# Designing a minibinder against ribosomal protein uL24

The target was bacterial uL24, a protein of the large ribosomal subunit.

Target sequence: MGMRIKKDDTVKVISGEYKGKIGKVLKTLPKEGKVIIEGVNFTKRHQRPTNQYREGGIIEREAPIYACKVMVVCPNCDKPTRVGHKKLESGEKVRVCKKCGEIIDKV

The starting binder was a helical miniprotein of 69 residues: SVMALLGEAADKAERLERQGRMDDELLREFNEVMHDYEETDLEPSEEEAEDLMRRINNVIERLERKLAQ

Co-folded model of the target and the binder:
């Protein structure tokens, strides 16, 4: 089952501490039903030294939140929306905005 | 609405998870309701919505009891 929310979607947080925040989805965690959103839910982490990040230390990074706390912001009508599905004549299933009816997925 | 209740439940579940106090059975029930809601394409029938809201309210109540401990 694909998630309602996909990487690179713009979403608005509708519940909790970050309510009202808008950001881009950086990653989805389908097995947990969670997403990671740019600029939302920062936590502190220990970064181990690596060849690419040799200093290590404590950094802040976005942590997952439950996907049910966000709505997709439609790129066409620019409103938070529920997402429907439509099957194209090609057989391809795409997401559609429930408010304006336009296709949300890149074609 | 189902979506609003799920958001409330998610907030409480995240608080318990941060404390390491989330119950595995309660988490499973929460995930089942989320899954069932998503299977309706977020447009449940009136009957489906009533069932989902009842189940979510039960989850919320149990989450609140744990948070109060």
């Amino acid at each position: 089952m694909g998630m309602r929310i996909k990487k690179d979607d713009t979403v608005k947080v509708i519940s909790g501490e970050y309510k009202g925040k808008i950001g881009k989805v950086l990653k989805t965690l389908p097995k947990e039903g969670k997403v990671i959103i740019e600029g939302v839910n920062f936590t502190k982490r220990h970064q181990r030294p690596t060849n690419q990040y040799r200093e290590g230390g404590i950094i802040e990074r976005e942590a997952p939140i439950y996907a049910c706390k966000v709505m997709v912001v439609c790129p066409n009508c620019d409103k938070p929306t529920r997402v429907g599905h439509k099957k194209l004549e090609s057989g391809e299933k795409v997401r559609v905005c429930k408010k304006c009816g336009e296709i949300i997925d890149k074609v | 609405s189902v979506m609003a209740l799920l958001g409330e439940a998610a907030d409480k579940a995240e608080r318990l998870e941060r404390q390491g106090r989330m119950d595995d059975e309660l988490l499973r029930e929460f995930n089942e309701v989320m899954h069932d809601y998503e299977e309706t394409d977020l447009e449940p029938s009136e009957e489906e919505a009533e069932d989902l809201m009842r189940r979510i309210n039960n989850v919320i109540e149990r989450l609140e009891r744990k948070l109060a401990q």

The site on the target centred on Y66, A67, C68 and K69, bordered by I14, S15 and the stretch from L29 to K34. It extended to the N-terminal residues M1 to R4, and to R82 through H85 and K98.

All structures and effects on binding described here were computational predictions, not measurements. Each round made substitutions in the current lead, the best binder so far, beginning with the starting design.

## Round 1: E14→Q, F30→Y, E43→Q

In the binder, E14 on helix 1 formed a salt bridge with target K69 and hydrogen-bonded to the backbone of target Y66. F30 on helix 2 rested against that tyrosine, and E43 in the following loop paired with target K98.

Incorporating these substitutions was predicted to reduce affinity sharply. No reliable bound arrangement emerged. Glutamine resembles glutamate in size but is neutral, so lost attraction to the lysines was a plausible cause.

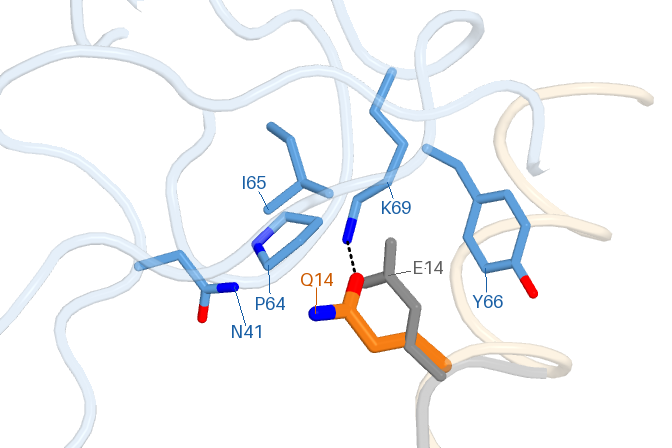
E14→Q near target Y66 and K69, with the old side chain gray, the new one orange and target residues blue. Dashes in these pictures mark polar contacts in a single prediction; the text follows the consensus of the predictions, so the two can differ.

## Round 2: E14→Q, E17→M, D41→S

Like E14, binder E17 touched target Y66, and it also formed a salt bridge with target K34. D41 hydrogen-bonded to target H85.

On this prediction, the substitutions would make binding much weaker. The binder could not be placed with confidence, perhaps because it had shed three acids facing a basic surface.

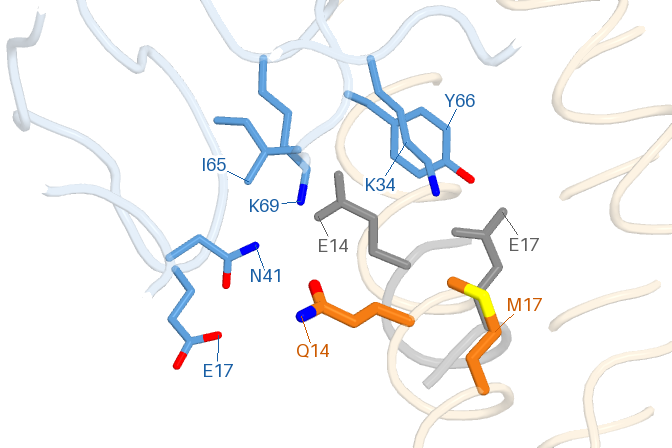
E14→Q and E17→M near target K34, Y66 and K69.

## Round 3: M34→F, E39→D

On helix 2, M34 lay against target Y66 and C68, while E39 had no consistent partner.

When evaluated, this variant was predicted to bind about as strongly as the current lead, and it was not kept. F34 met target A67 and C68, and D39 paired with target R4, but binder D11 lost its hydrogen bonds to target S15 and G16. Gains and losses may have cancelled.

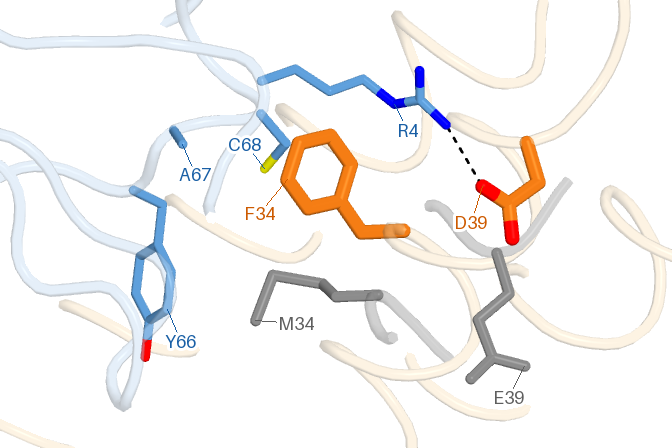
M34→F and E39→D with target R4, Y66, A67 and C68.

## Round 4: A10→V, E17→R, E43→F

Binder A10 nestled against target Y66 and K69, while E17 and E43 paired with target K34 and K98.

Introducing these substitutions was expected to lower affinity greatly, and the binding position became uncertain. Arginine beside a lysine could be repelled, and branched valine may have crowded the tyrosine.

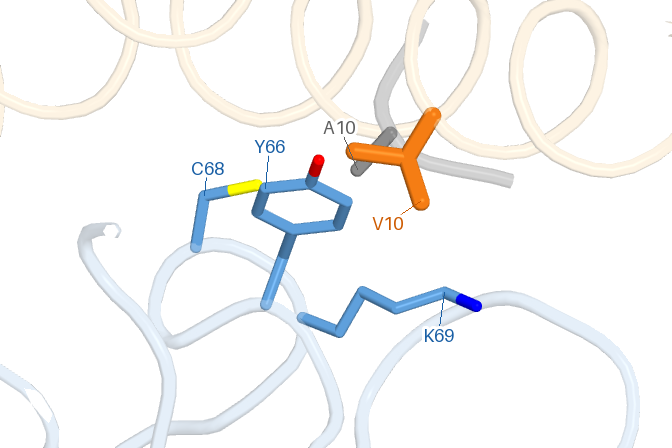
A10→V beside target Y66, C68 and K69.

## Round 5: E17→D, E38→K

Binder E17 spanned target K34 and Y66, whereas E38 only grazed target M1.

As modelled, the pair would make binding far weaker. No dependable complex was found. Aspartate keeps the charge but may have lacked the reach, although the charge reversal at position 38 could equally have been responsible.

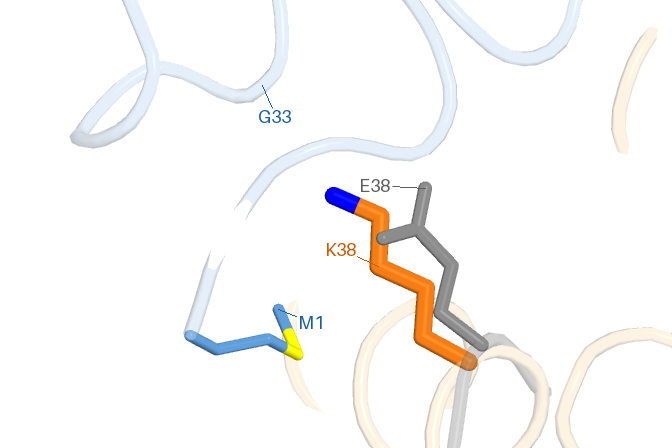
E38→K near target M1 and G33, with the variant laid onto the earlier design's pose.

## Round 6: E8→Q, D11→T, E17→V

E8 brushed target S15. D11 hydrogen-bonded to target S15 and G16 and paired with K69, while binder E17 engaged target K34 and Y66.

This variant was computed to bind far more weakly than the current lead, with no clear docking position. Removing so much negative charge from helix 1 probably undermined its pairing with the lysines.

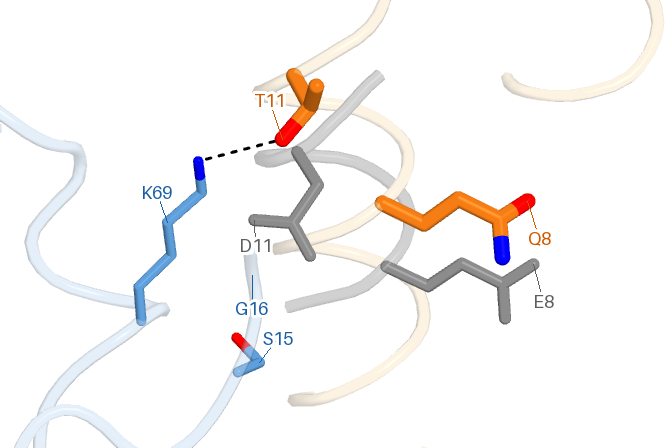
D11→T and E8→Q near target S15, G16 and K69.

## Round 7: E14→S

This lone substitution replaced the glutamate that lay against target Y66 and formed a salt bridge with target K69.

Incorporating it was predicted to reduce affinity steeply. Serine hardly reached Y66, and binder D11 lost its hydrogen bonds to target S15 and G16. In the starting interface, E14 apparently helped hold helix 1 in place.

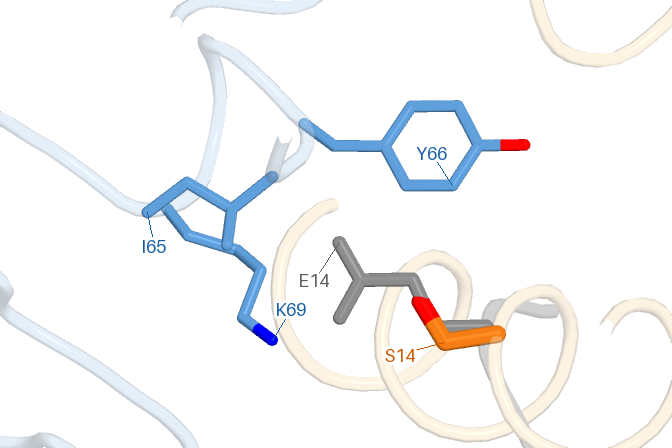
E14→S beside target I65, Y66 and K69.

## Round 8: M34→F, H35→Y, L42→W

M34 touched target Y66 and C68, and H35 skimmed target M1. L42 leaned on target R4, with its backbone hydrogen-bonded to target R82.

On this prediction, the three aromatics would make binding stronger, and the variant became the current lead. F34 sat against target A67 and C68. Y35 contacted target M1 and M3 and hydrogen-bonded to the backbone of target P30, while W42 added side-chain packing against R82. Since F34 had brought no net gain alongside D39 in round 3, the broader contacts of Y35 and W42 seemed likelier contributors, though neither was tested alone.

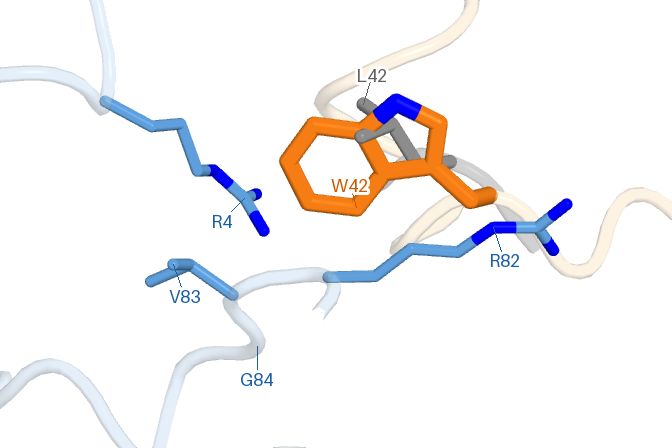
L42→W among target R4, R82, V83 and G84.

## Round 9: E14→A, E39→I

In the new lead, E14 still paired with target K69, and E39 now paired with target R4.

On evaluation, the variant was predicted to bind much more weakly than the current lead. Its placement was unreliable, plausibly because nonpolar side chains could replace neither salt bridge.

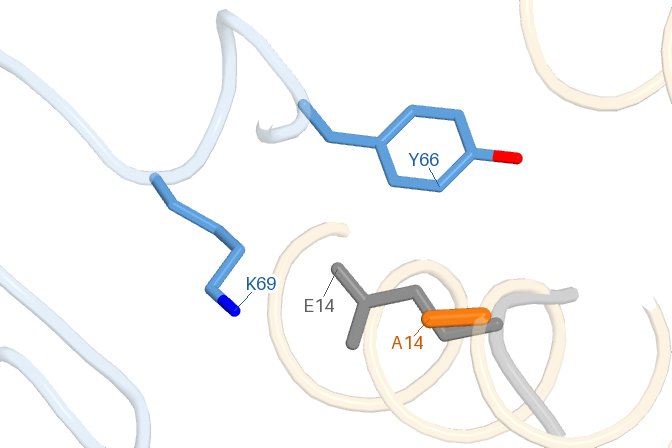
E14→A near target Y66 and K69.

## Round 10: E39→D

This substitution shortened the acid paired with target R4 by one methylene group.

Making the change was expected to boost affinity, and it was carried forward. D39 made only marginal contact with R4, while binder E14 gained packing against target K69. These contacts did not readily explain the gain. The same substitution had been part of a neutral pair in round 3, so its value may have depended on its neighbours.

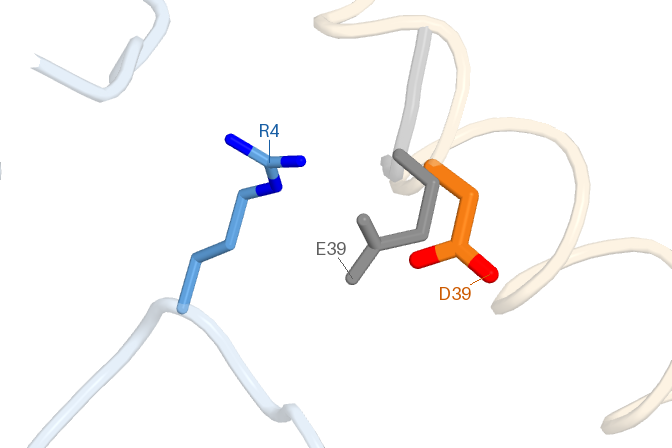
E39→D beside target R4.

## Round 11: D11→R, E14→D, Y35→M

Binder D11 and E14 both paired with target K69, and Y35 contacted target M3 and P30.

According to the prediction, this set would make binding far weaker. No trustworthy complex resulted. Repulsion between R11 and the target lysine was one possible cause, alongside the shorter acid and the lost ring.

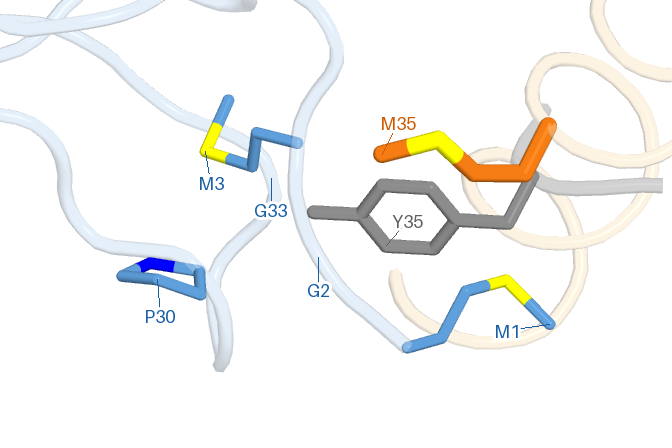
Y35→M near target M1, G2, M3 and P30.

## Round 12: G7→F, E14→S, N31→A

G7 on helix 1 scarcely met target S15 and C68. E14 engaged target Y66 and K69, and N31 hydrogen-bonded to the backbone of target E32.

This variant was computed to bind more strongly than the current lead and replaced it. F7 spread across target I14, S15 and C68, while S14 and A31 made only faint contacts. E14→S had been very costly alone in round 7, so the new phenyl ring may have supplied another anchor for helix 1, making the glutamate dispensable.

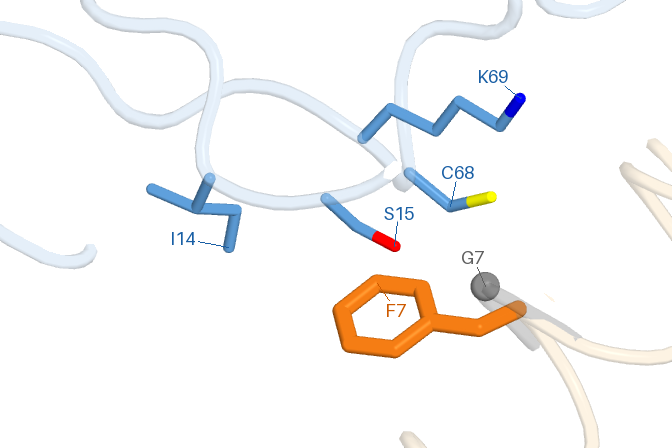
G7→F with target I14, S15, C68 and K69.

## Round 13: L6→F, R28→A

Binder L6 rested on target C68, and R28 lay at the fringe of target K31.

Incorporating both substitutions was predicted to raise affinity, giving a new current lead. F6 kept the cysteine contact and A28 stayed peripheral. Binder L27 reached target K34 and D39 paired with target R4, although D41 and W42 lost interactions with target K98. Fuller coverage of C68 or removal of a positive charge near K31 could have helped.

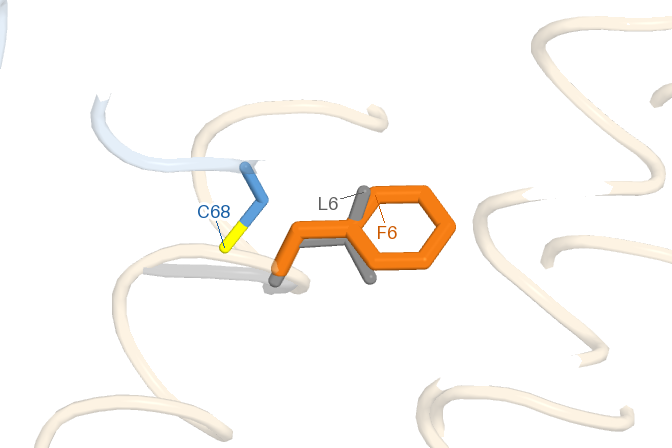
L6→F beside target C68.

## Round 14: D11→Q, F34→I, E43→D

D11 and E43 formed salt bridges with target K69 and K98, and F34 pressed against target C68.

On this prediction, the substitutions would make binding much weaker. The binder had no well-defined position. With E14 already gone, neutralizing D11 may have left K69 without a partner, though the other changes could also have mattered.

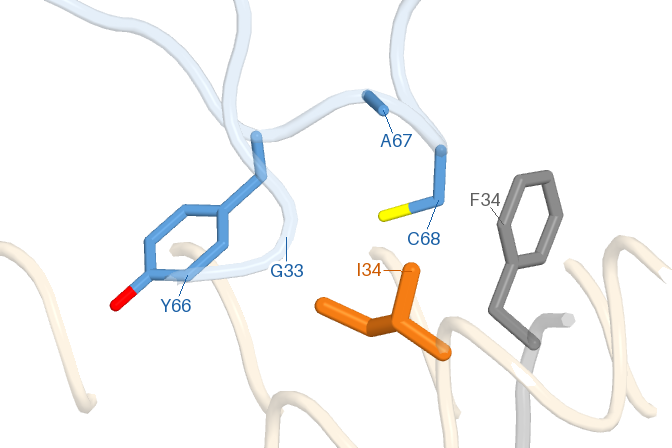
F34→I near target Y66, A67 and C68.

## Round 15: A10→E, L27→K, D39→S

A10 touched target Y66, and L27 on helix 2 lay across target E32, K34 and Y66. D39 contacted target M1 and R4.

The evaluated variant was expected to bind far more weakly than the current lead. E10 gained a salt bridge to target K69, but binder D11 lost its own. K27 retained only target E32, and S39 hardly reached R4. Exchanging one salt bridge for another apparently could not offset the losses elsewhere.

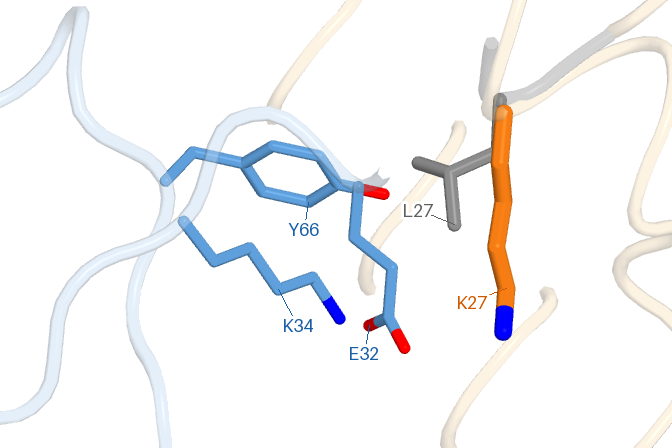
L27→K with target E32, K34 and Y66.

## Round 16: M3→E, A31→N, W42→D

Binder M3 lay against target C68 and R82, and A31 skirted target P30 to G33. W42 covered target R82 and hydrogen-bonded to the backbone of target V83.

Introducing this set was predicted to cut affinity sharply. N31 hydrogen-bonded to the backbone of target K31 and E32, but E3 and D42 were largely disengaged. Despite its positive charge, R82 seemed better served by large packing groups than by acids at these positions.

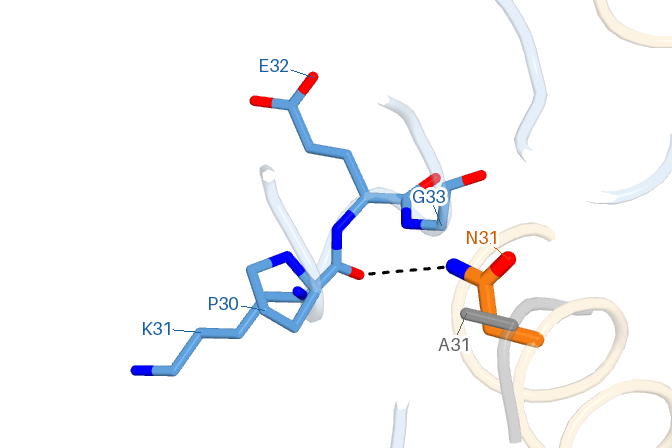
A31→N beside target P30, K31, E32 and G33.

## Round 17: M3→E, D39→N

Binder M3 touched target C68 and R82, and D39 formed a salt bridge with target R4.

As computed, the pair would make binding far weaker. E3 found no lasting partner, N39 offered R4 only a hydrogen bond, and binder E38 and D41 also lost interactions with that arginine. Both lost packing and weaker charge pairing were plausible causes.

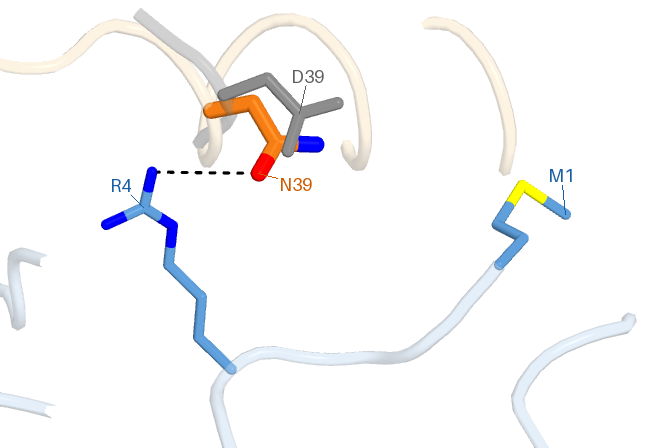
D39→N near target M1 and R4.

## Round 18: A10→V, D11→I, F30→L

A10 and F30 both contacted target Y66, while D11 paired with target K69.

This variant was predicted to bind much more weakly than the current lead and could not be docked reliably. Isoleucine could not supply the salt bridge, and the reshaped side chains may have fitted the tyrosine poorly.

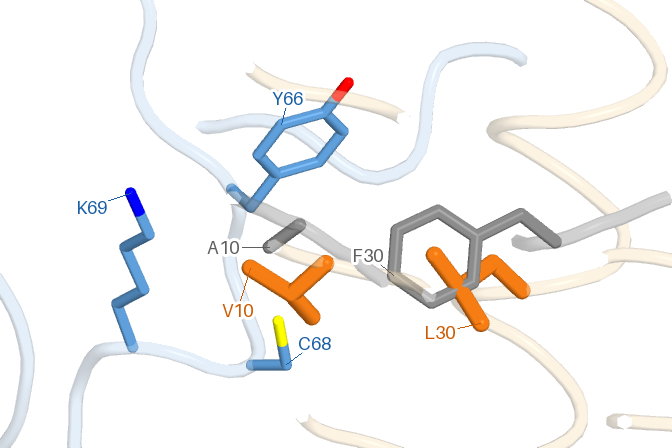
A10→V and F30→L around target Y66, C68 and K69.

## Round 19: E17→Y, L27→V

Binder E17 and L27 both engaged target K34 and Y66, and L27 also touched target E32.

Incorporating these substitutions was expected to reduce affinity greatly, so the current lead stood. The binder shifted, leaving Y17 without a stable partner and V27 against target H46, outside the site. The original pair probably helped set its position around Y66.

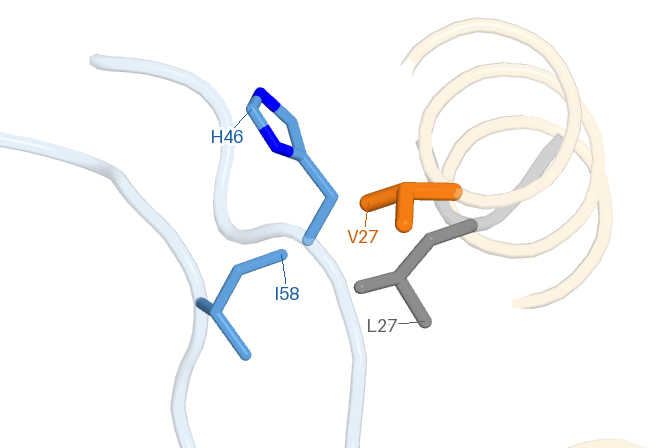
L27→V near target H46 and I58, with the old binder laid onto the new pose.

## The overall best design

The best design came from round 13 and was predicted to bind far more strongly than the start, with a confidently modelled interface. It carried L6→F, G7→F, E14→S, R28→A, N31→A, M34→F, H35→Y, E39→D and L42→W.

Final sequence: SVMALFFEAADKASRLERQGRMDDELLAEFAEVFYDYEDTDWEPSEEEAEDLMRRINNVIERLERKLAQ

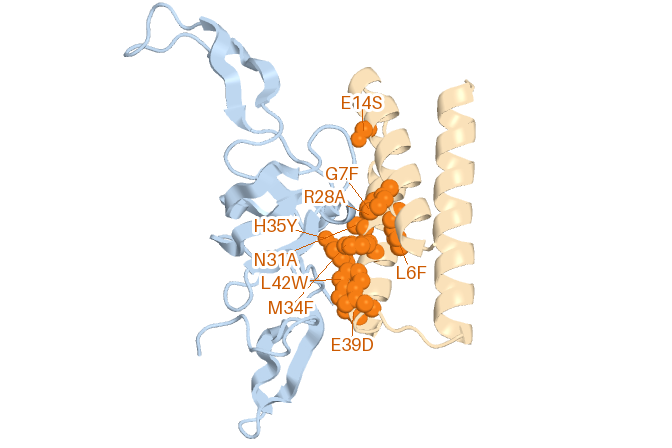
The whole final complex, with the target pale blue, the binder pale orange and side chains that differ from the start as orange spheres.

## What this target wants from a binder

The predictions favored a nonpolar centre, with small A10 and A13 and larger L27 and F30 around target Y66, and binder M3, F6 and F34 against target C68. Aromatics extended this patch: F7 to target I14 and S15, Y35 to the target's N-terminus and P30, and W42 to target R82.

Around that centre, they favored acids matched to basic residues: D11 to target K69, E17 to target K34, D39 and D41 to target R4, and E43 to target K98. Serine at binder position 14 succeeded only in designs that also carried F7.

The changes to avoid, on these predictions, were neutralizing or reversing those acids, enlarging A10, and putting charges at packing positions 3, 27 and 42. Most substitutions were tested in groups, so this overall pattern was better supported than any single residue's contribution.